# Mutating an antibody Fv against an immunity protein 35 domain-containing protein

Our target is the immunity protein 35 domain-containing protein from Chryseobacterium sp. Leaf405, possibly just one domain of it: MLTDKEMLEIANKYIKELEQQTNMELEIPKDFVRKSYGNIYDYVGKNRRLAGNAPFLVENMTGKIVVFGTSEDDNYYIREYEAGRWPKISMKKS

We start from this Fv, with heavy (H:) and light (L:) chains each numbered sequentially: VH: EVQLQQSGAELVKPGASVKISCKASGYDDDAQFFNWVKQSRGKSLEWIGYILLDIGFTNYNQRFKGKATLTVDKSSSTAYIQLNSLTSEDSAVYYCARLDEETLSGMAYWGQGTSVTVSS VL: DIVMTQTTSSLSASLGDRVTISCRASQDISDNLNWYQQKPDGTVKLLLYYANNLASGVPSRFSGSGSGTDYSLTISNLEPEDIATYYCQQGEERPLTFGGGTKLEIK

Modelled complex:
Amino acid sequence: MLTDKEMLEIANKYIKELEQQTNMELEIPKDFVRKSYGNIYDYVGKNRRLAGNAPFLVENMTGKIVVFGTSEDDNYYIREYEAGRWPKISMKKS
Amino acid sequence: EVQLQQSGAELVKPGASVKISCKASGYDDDAQFFNWVKQSRGKSLEWIGYILLDIGFTNYNQRFKGKATLTVDKSSSTAYIQLNSLTSEDSAVYYCARLDEETLSGMAYWGQGTSVTVSS
Amino acid sequence: DIVMTQTTSSLSASLGDRVTISCRASQDISDNLNWYQQKPDGTVKLLLYYANNLASGVPSRFSGSGSGTDYSLTISNLEPEDIATYYCQQGEERPLTFGGGTKLEIK
Repeated sequence: MLTDKEMLEIANKYIKELEQQTNMELEIPKDFVRKSYGNIYDYVGKNRRLAGNAPFLVENMTGKIVVFGTSEDDNYYIREYEAGRWPKISMKKS
Repeated sequence: EVQLQQSGAELVKPGASVKISCKASGYDDDAQFFNWVKQSRGKSLEWIGYILLDIGFTNYNQRFKGKATLTVDKSSSTAYIQLNSLTSEDSAVYYCARLDEETLSGMAYWGQGTSVTVSS
Repeated sequence: DIVMTQTTSSLSASLGDRVTISCRASQDISDNLNWYQQKPDGTVKLLLYYANNLASGVPSRFSGSGSGTDYSLTISNLEPEDIATYYCQQGEERPLTFGGGTKLEIK
């Protein structure tokens, strides 16, 4: 099982990739949500407000990033993930 | 059952490099951690590091940074350790080991070990 | 690094005996302590995880106890197949570290 430090390292690598894709400076706040299956992080712009950033989970057994949506509150995506319904699976991709 | 099959013994000269494979077979698509462990003759076990199968994330024991390089081939469920600039201190048996979801912190599955002998 | 100490490097006992193997961590590891058996042929298997949970297929004559920094493996009713070296390992911090091992021989 990954430690908090290892999950944060993975989260920061993801944010670095996202910075390159969006050409924005981003940071992960100190606060996060700990779950039995991993840690849920948010991110913000260093210099400006983001319009619709999505929280993400780092799974502690896999290191995989699960990106939540922006159209619902965070608790909706957490419930859907815990029920096995998030992320949504495309038939063409699976 | 999950099985870890390692590549065969290596006899090499000082300064050479070797690459050891560890192939996972059986049903365990969710297992991600490939740990590597060194055991010198008559000595205890020493953790080298791990690599995650799907994302390739690594964590090394500081003692092995620069000596060991961990890689994976996701499509074949195979992990590798490369040992560089070999000296007699690197002569050992090298094990791969994987976590079980139930034992989280314990390495439930072990390969048979690969002997590396560095001789002049 | 967390240093794991097994002060008894070698132990000799008779069939049917009860033996206890000790393991001490240099700091609190919060029960994140695993035990491994290494047979003379080099085969390694997990015996116990999180101090006192039996791994799959391990006979109930193996048991674990302890907390904090002090842990023990107990083998009751020794059998010939128990000839092995026993290692403790902490999983609380990186790097993962092992004890020096306790070699068990049966008279």

Every structure and binding outcome here is a computational estimate, and none has been measured.

## Trial 1: H:Y50S/H:L52I

Should we make H:Y50S/H:L52I, predicted recognition of the target deteriorates sharply. In the starting design, both CDR-H2 residues rest against target L2, and H:Y50 also contacts and hydrogen-bonds to target E6. Serine probably falls short of the tyrosine's reach, while isoleucine branches closer to the backbone than leucine. The variant cannot be placed reliably, so we cannot see its contacts. Our template, the best design so far, remains the starting one.

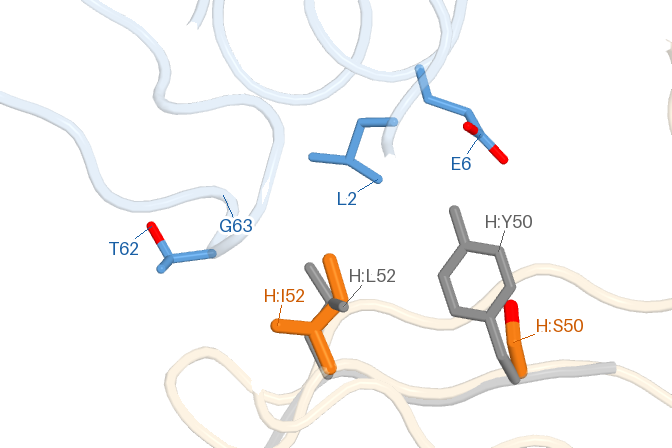
H:Y50S/H:L52I is laid onto the template's pose, with old side chains gray, new ones orange, and target L2, E6, T62 and G63 blue. Only one of the repeated predictions is pictured each time, with dashes for its possible hydrogen bonds; the text goes by what most predictions agree on, which may be fewer bonds.

## Trial 2: H:F33M/L:R94K

Carrying H:F33M/L:R94K, the binder is predicted to bind far worse than the template. H:F33, in CDR-H1, nestles against target M1, L2 and M61. L:R94, in CDR-L3, makes a salt bridge with target E6 and a hydrogen bond to the target M1 backbone. The mutations preserve hydrophobicity and charge, yet no trustworthy complex emerges. Perhaps the flat ring matters, or arginine's ability to engage partners in different directions, or both.

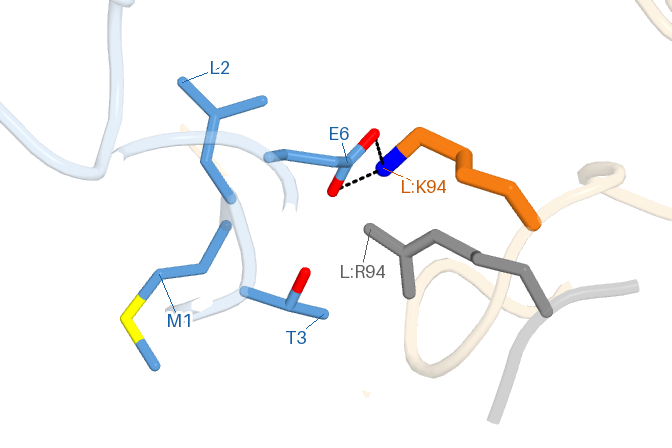
L:R94K is shown beside target M1, L2, T3 and E6.

## Trial 3: H:F33H/H:N59F

The H:F33H/H:N59F variant's modelled grip on the target is much looser than before. Histidine offers a smaller, polar ring to the hydrophobic neighbours of H:F33. In CDR-H2, phenylalanine cannot supply the hydrogen bond that H:N59 gives target E6. Either could hurt, but the variant's position is too uncertain to inspect.

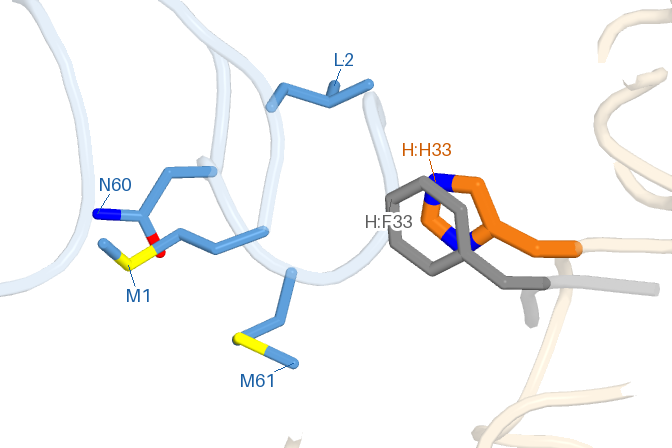
H:F33H appears with target M1, L2, N60 and M61.

## Trial 4: H:Y50F/H:D54W/L:R94N

Should we introduce H:Y50F/H:D54W/L:R94N, recognition is expected to deteriorate severely. With no dependable structure, we reason from the template. H:Y50F removes the hydroxyl that bonds to target E6, and L:R94N removes the charge that pairs with it. H:D54W, in CDR-H2, gives up a salt bridge with target K64. These polar losses plausibly add up.

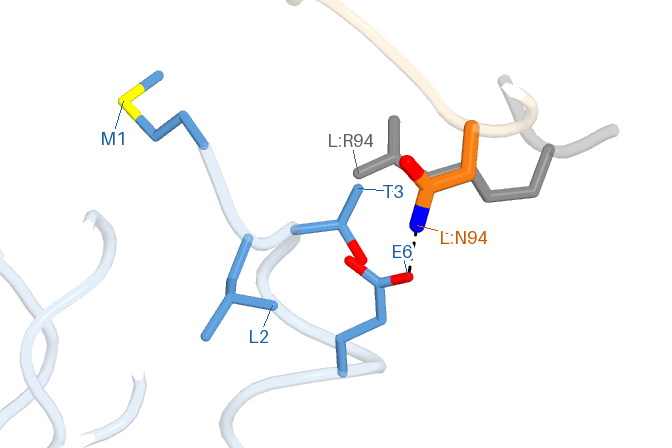
L:R94N is drawn next to target M1, L2, T3 and E6.

## Trial 5: H:A31S/H:Q32G

Carrying H:A31S/H:Q32G, the binder is predicted to bind better than the template. In CDR-H1, H:A31 has no lasting target contact, and its serine replacement only grazes target M61. H:Q32 leans on target T62, whereas glycine makes a backbone-to-backbone hydrogen bond with target M61. Glycine's small size and flexibility may let the main chains approach.

Nearby, H:L52 gains contact with target T62, H:L99 meets target M61, and H:F57 trades target E6 for K13. We cannot divide the credit between the mutations, and both enter the template.

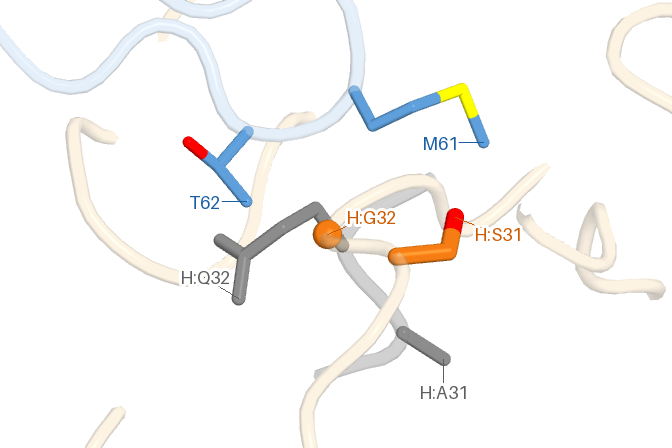
H:A31S/H:Q32G is shown with target M61 and T62.

## Trial 6: H:F57Y/L:R94L

The H:F57Y/L:R94L variant's predicted grip is far looser than before. H:F57, in CDR-H2, lies along the target's helical residues E9, I10 and K13, and tyrosine adds a hydroxyl that needs accommodating. L:R94L leaves a side chain unable to form a salt bridge or hydrogen bond. That seems the more disruptive chemistry, although we have no credible pose to check.

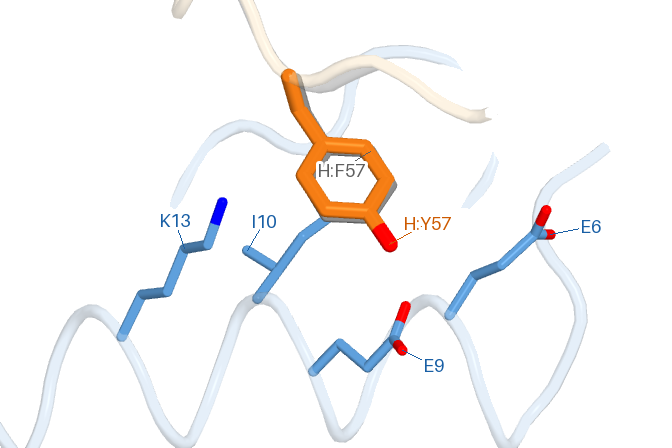
H:F57Y is overlaid on the template's pose near target E6, E9, I10 and K13.

## Trial 7: H:G32Y/L:R94L

Should we make H:G32Y/L:R94L, computed recognition deteriorates steeply. A bulky tyrosine could crowd the close approach of H:G32 to target M61, and leucine again lacks arginine's polar links to target E6 and M1. The complex is unresolved. L:R94L is shared with the previous trial, which makes it a suspect without isolating it.

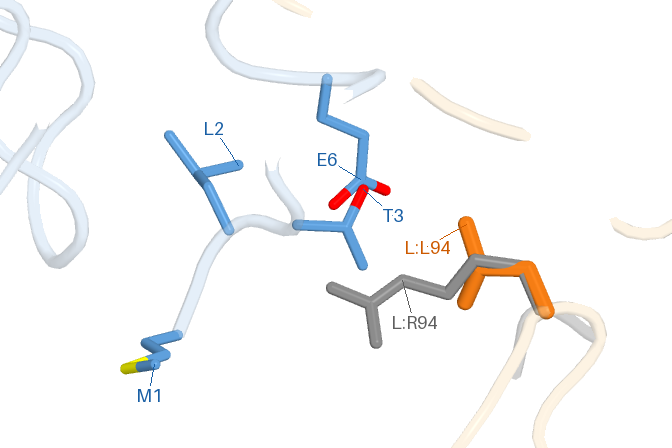
L:R94L is superimposed on the template's pose beside target M1, L2, T3 and E6.

## Trial 8: H:D30E/H:F33I

Carrying H:D30E/H:F33I, the binder is expected to bind much worse than the template. H:D30, in CDR-H1, has no persistent contact here, so suspicion falls on H:F33I. Isoleucine is hydrophobic, but its short, branched shape may not span target M1, L2 and M61 as the ring does. No reliable placement is available to confirm this.

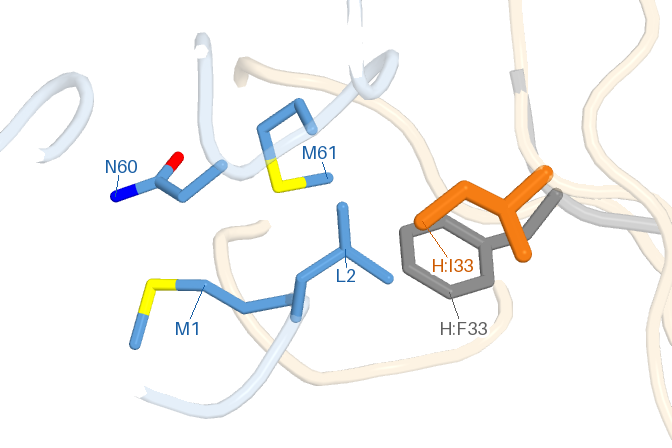
H:F33I is seen alongside target M1, L2, N60 and M61.

## Trial 9: H:D54Y/H:L104K/L:A55H

The H:D54Y/H:L104K/L:A55H variant's modelled grip is tighter than before. H:D54Y exchanges the salt bridge to target K64 for a ring resting against target T62 and K64. Lysine has a long hydrocarbon stem, so an aromatic neighbour can suit it.

In CDR-H3, H:L104K keeps the backbone hydrogen bond with target M1, adds packing against target M1 and M61, and hydrogen-bonds to the target S36 backbone. Its length and polar tip may serve both roles. L:A55H, in CDR-L2, has no stable contact before or after. The contacts suggest a heavy-chain gain, but all three mutations go forward together.

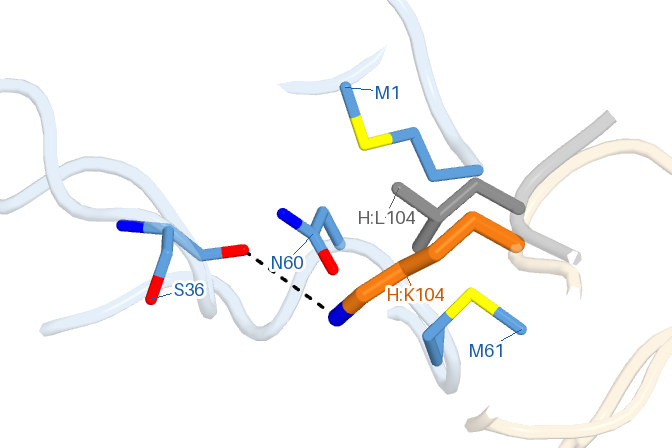
H:L104K is shown among target M1, S36, N60 and M61.

## Trial 10: H:F33W/H:Y50N/H:K104F

Should we introduce H:F33W/H:Y50N/H:K104F, predicted recognition deteriorates greatly. H:F33 and H:K104 both touch target M1 and M61, so enlarging both may overcrowd that patch. Asparagine is probably too short to replace H:Y50 against target L2 and E6. These remain guesses, since the binding arrangement is uncertain.

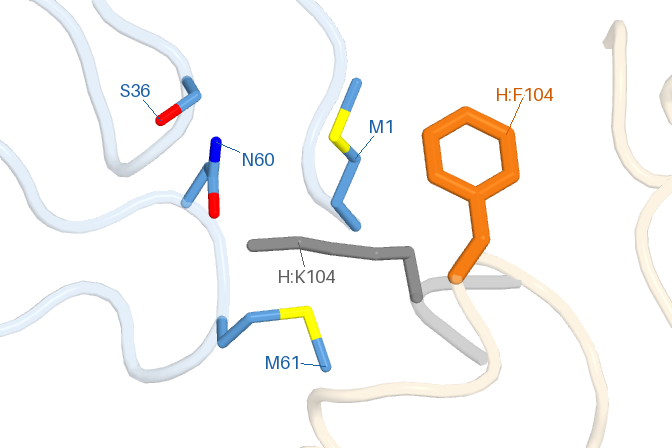
H:K104F is laid onto the template's pose with target M1, S36, N60 and M61.

## Trial 11: H:D30E/H:F33W/H:L52V

Carrying H:D30E/H:F33W/H:L52V, the binder is computed to bind far worse than the template. H:D30 only brushes target M61, while H:F33 and H:L52 share target L2. Growing one of that pair and shortening the other may spoil their fit, even though both stay hydrophobic. We get no convincing complex from which to read new contacts.

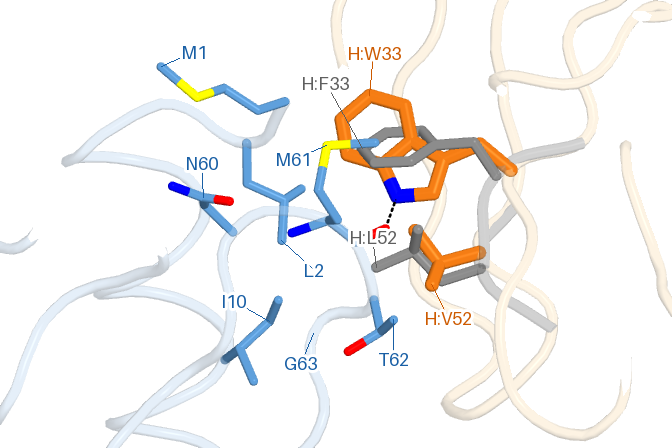
H:F33W/H:L52V appears with target residues including M1, L2, M61 and T62.

## Trial 12: H:Y54N/H:S105P

The H:Y54N/H:S105P variant's predicted grip is much looser than before. H:N54 still touches target K64 but loses the tyrosine's contact with target T62. In CDR-H3, H:S105P loses a faint contact with target M1, and neighbouring H:K104 loses its backbone hydrogen bond to that residue. Proline restricts the main chain, so it may bend this loop out of alignment. Either mutation could contribute.

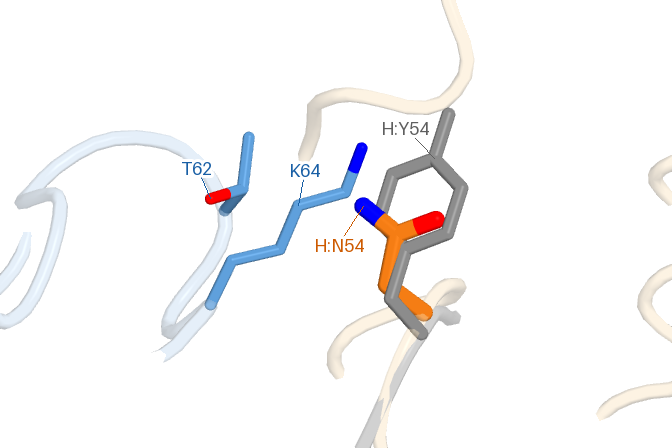
H:Y54N is drawn beside target T62 and K64.

## Trial 13: H:I55T/H:E101W

Should we make H:I55T/H:E101W, recognition is expected to deteriorate sharply. H:I55, in CDR-H2, sits against target I10 and G63, and the smaller, more polar threonine retains only target G63. In CDR-H3, H:E101W keeps contact with target M61 and adds target Y37. So a new contact is no guarantee of a gain. Losing the hydrophobic match with target I10 may outweigh it, or tryptophan may carry its own cost.

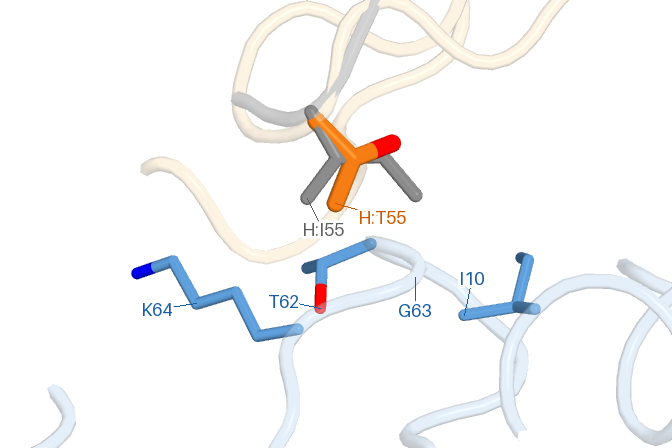
H:I55T is shown near target I10, T62, G63 and K64.

## Trial 14: H:G32Q/H:K104G

Carrying H:G32Q/H:K104G, the binder is predicted to bind far worse than the template. Restoring glutamine may undo the backbone bond between H:G32 and target M61. H:K104G deletes the side chain lying against target M1 and M61, and although glycine can still make backbone bonds, it may leave the loop too mobile. The variant's placement is too doubtful to tell.

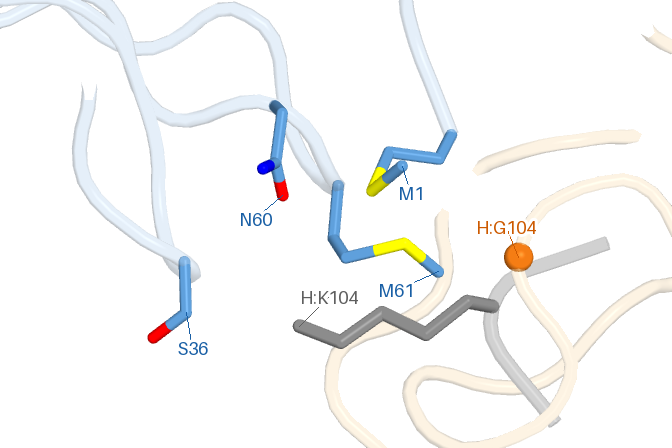
H:K104G is seen with target M1, S36, N60 and M61.

## Trial 15: H:D100S/L:G91S

The H:D100S/L:G91S variant's computed grip is tighter than before. In CDR-H3, H:D100 and its serine replacement both merely skim target M61. L:G91S, in CDR-L3, makes no sustained target contact either way. What changes is nearby: H:S105 gains a hydrogen bond to the target M1 backbone, while H:K104 loses its bond to target S36. The loops may settle differently, but the contacts do not clearly explain the improvement. Both mutations join the template.

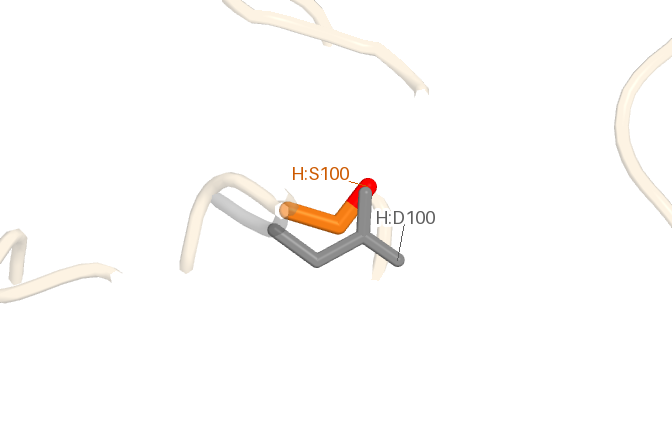
H:D100S is shown with no target residue close enough to draw.

## Trial 16: H:K104Y/L:R94Y

Should we introduce H:K104Y/L:R94Y, predicted recognition deteriorates severely. Both template residues hydrogen-bond to the target M1 backbone. H:K104 also lies against target M1 and M61, and L:R94 pairs with target E6. Tyrosines replace flexible, positive side chains with stiff, neutral rings, which rules out that salt bridge and may crowd the site. No well-defined complex results.

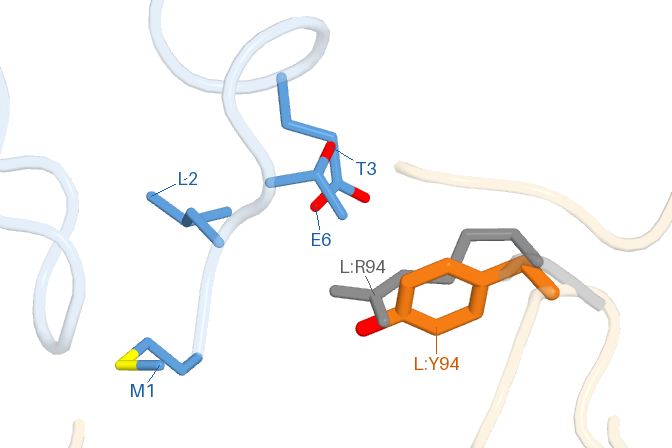
L:R94Y appears next to target M1, L2, T3 and E6.

## Trial 17: H:D30S/H:F57P

Carrying H:D30S/H:F57P, the binder is expected to bind much worse than the template. H:D30 has only glancing contact with target M61, T62 and K64, whereas H:F57 covers target E9 and I10. Proline removes that aromatic surface and may distort CDR-H2. It looks the likelier cause, though we lack a reliable model of this complex.

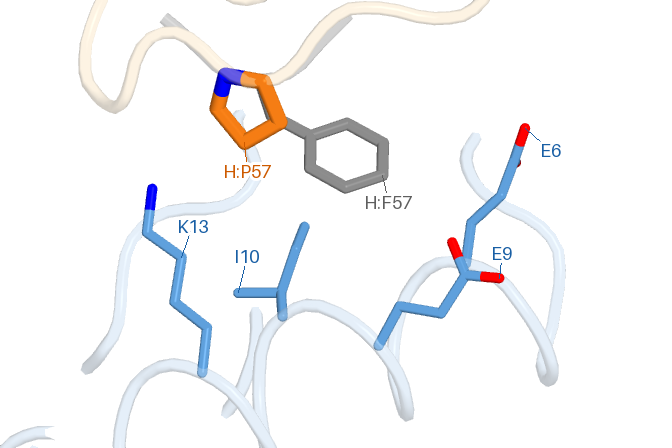
H:F57P is drawn with target E6, E9, I10 and K13.

## Trial 18: H:F33Y/H:Y54Q/L:R94K

The H:F33Y/H:Y54Q/L:R94K variant's modelled grip is far looser than before. H:F33Y brings a hydroxyl to the hydrophobic patch of target M1, L2 and M61. H:Y54Q takes the ring away from target T62 and K64, and L:R94K may struggle to hold target E6 and M1 at once. The pose is undetermined, and we cannot separate these effects.

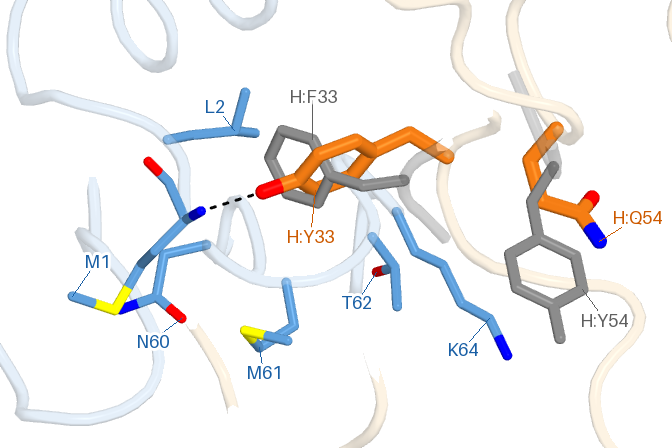
H:F33Y/H:Y54Q is shown with target M1, L2, N60, M61, T62 and K64.

## The design with H:A31S/H:Q32G/H:D54Y/H:D100S/H:L104K/L:A55H/L:G91S

Our best design combines the mutations of trials 5, 9 and 15. It is predicted to bind far better than the start, with moderate confidence in its interface.

Here is its sequence: VH: EVQLQQSGAELVKPGASVKISCKASGYDDDSGFFNWVKQSRGKSLEWIGYILLYIGFTNYNQRFKGKATLTVDKSSSTAYIQLNSLTSEDSAVYYCARLSEETKSGMAYWGQGTSVTVSS VL: DIVMTQTTSSLSASLGDRVTISCRASQDISDNLNWYQQKPDGTVKLLLYYANNLHSGVPSRFSGSGSGTDYSLTISNLEPEDIATYYCQQSEERPLTFGGGTKLEIK

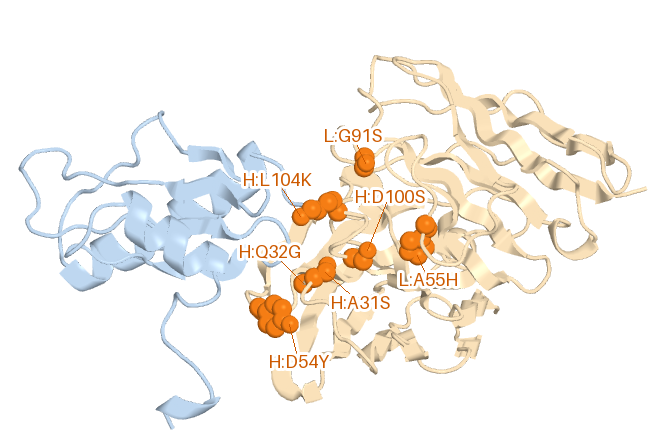
The whole complex shows the target in pale blue and the binder in pale orange, with side chains that differ from the start as orange spheres.

So what does this target want? Every trial changes several residues, so our reading of each position is an inference. Around target M1, L2 and M61, the predictions favor phenylalanine at H:F33, supported by the aliphatic surfaces of H:L52, H:L99 and the long H:K104. They also favor hydrogen bonds to the target's backbone, from the small H:G32 to M61 and from H:K104, H:S105 and L:R94 to M1.

At target E6, they favor the hydrogen-bond donors H:Y50 and H:N59 together with the positive charge of L:R94. Target I10 suits the hydrophobic H:I55 and H:F57, and target T62 and K64 suit the ring of H:Y54.

The predictions argue against replacing H:F33, H:Y50 or L:R94, even conservatively, since every variant that does so fares far worse. They also caution against a side chain at H:G32, a ring or glycine at H:K104, and proline at H:F57 or H:S105. The predicted gains come with those central contacts kept and the surrounding loops adjusted.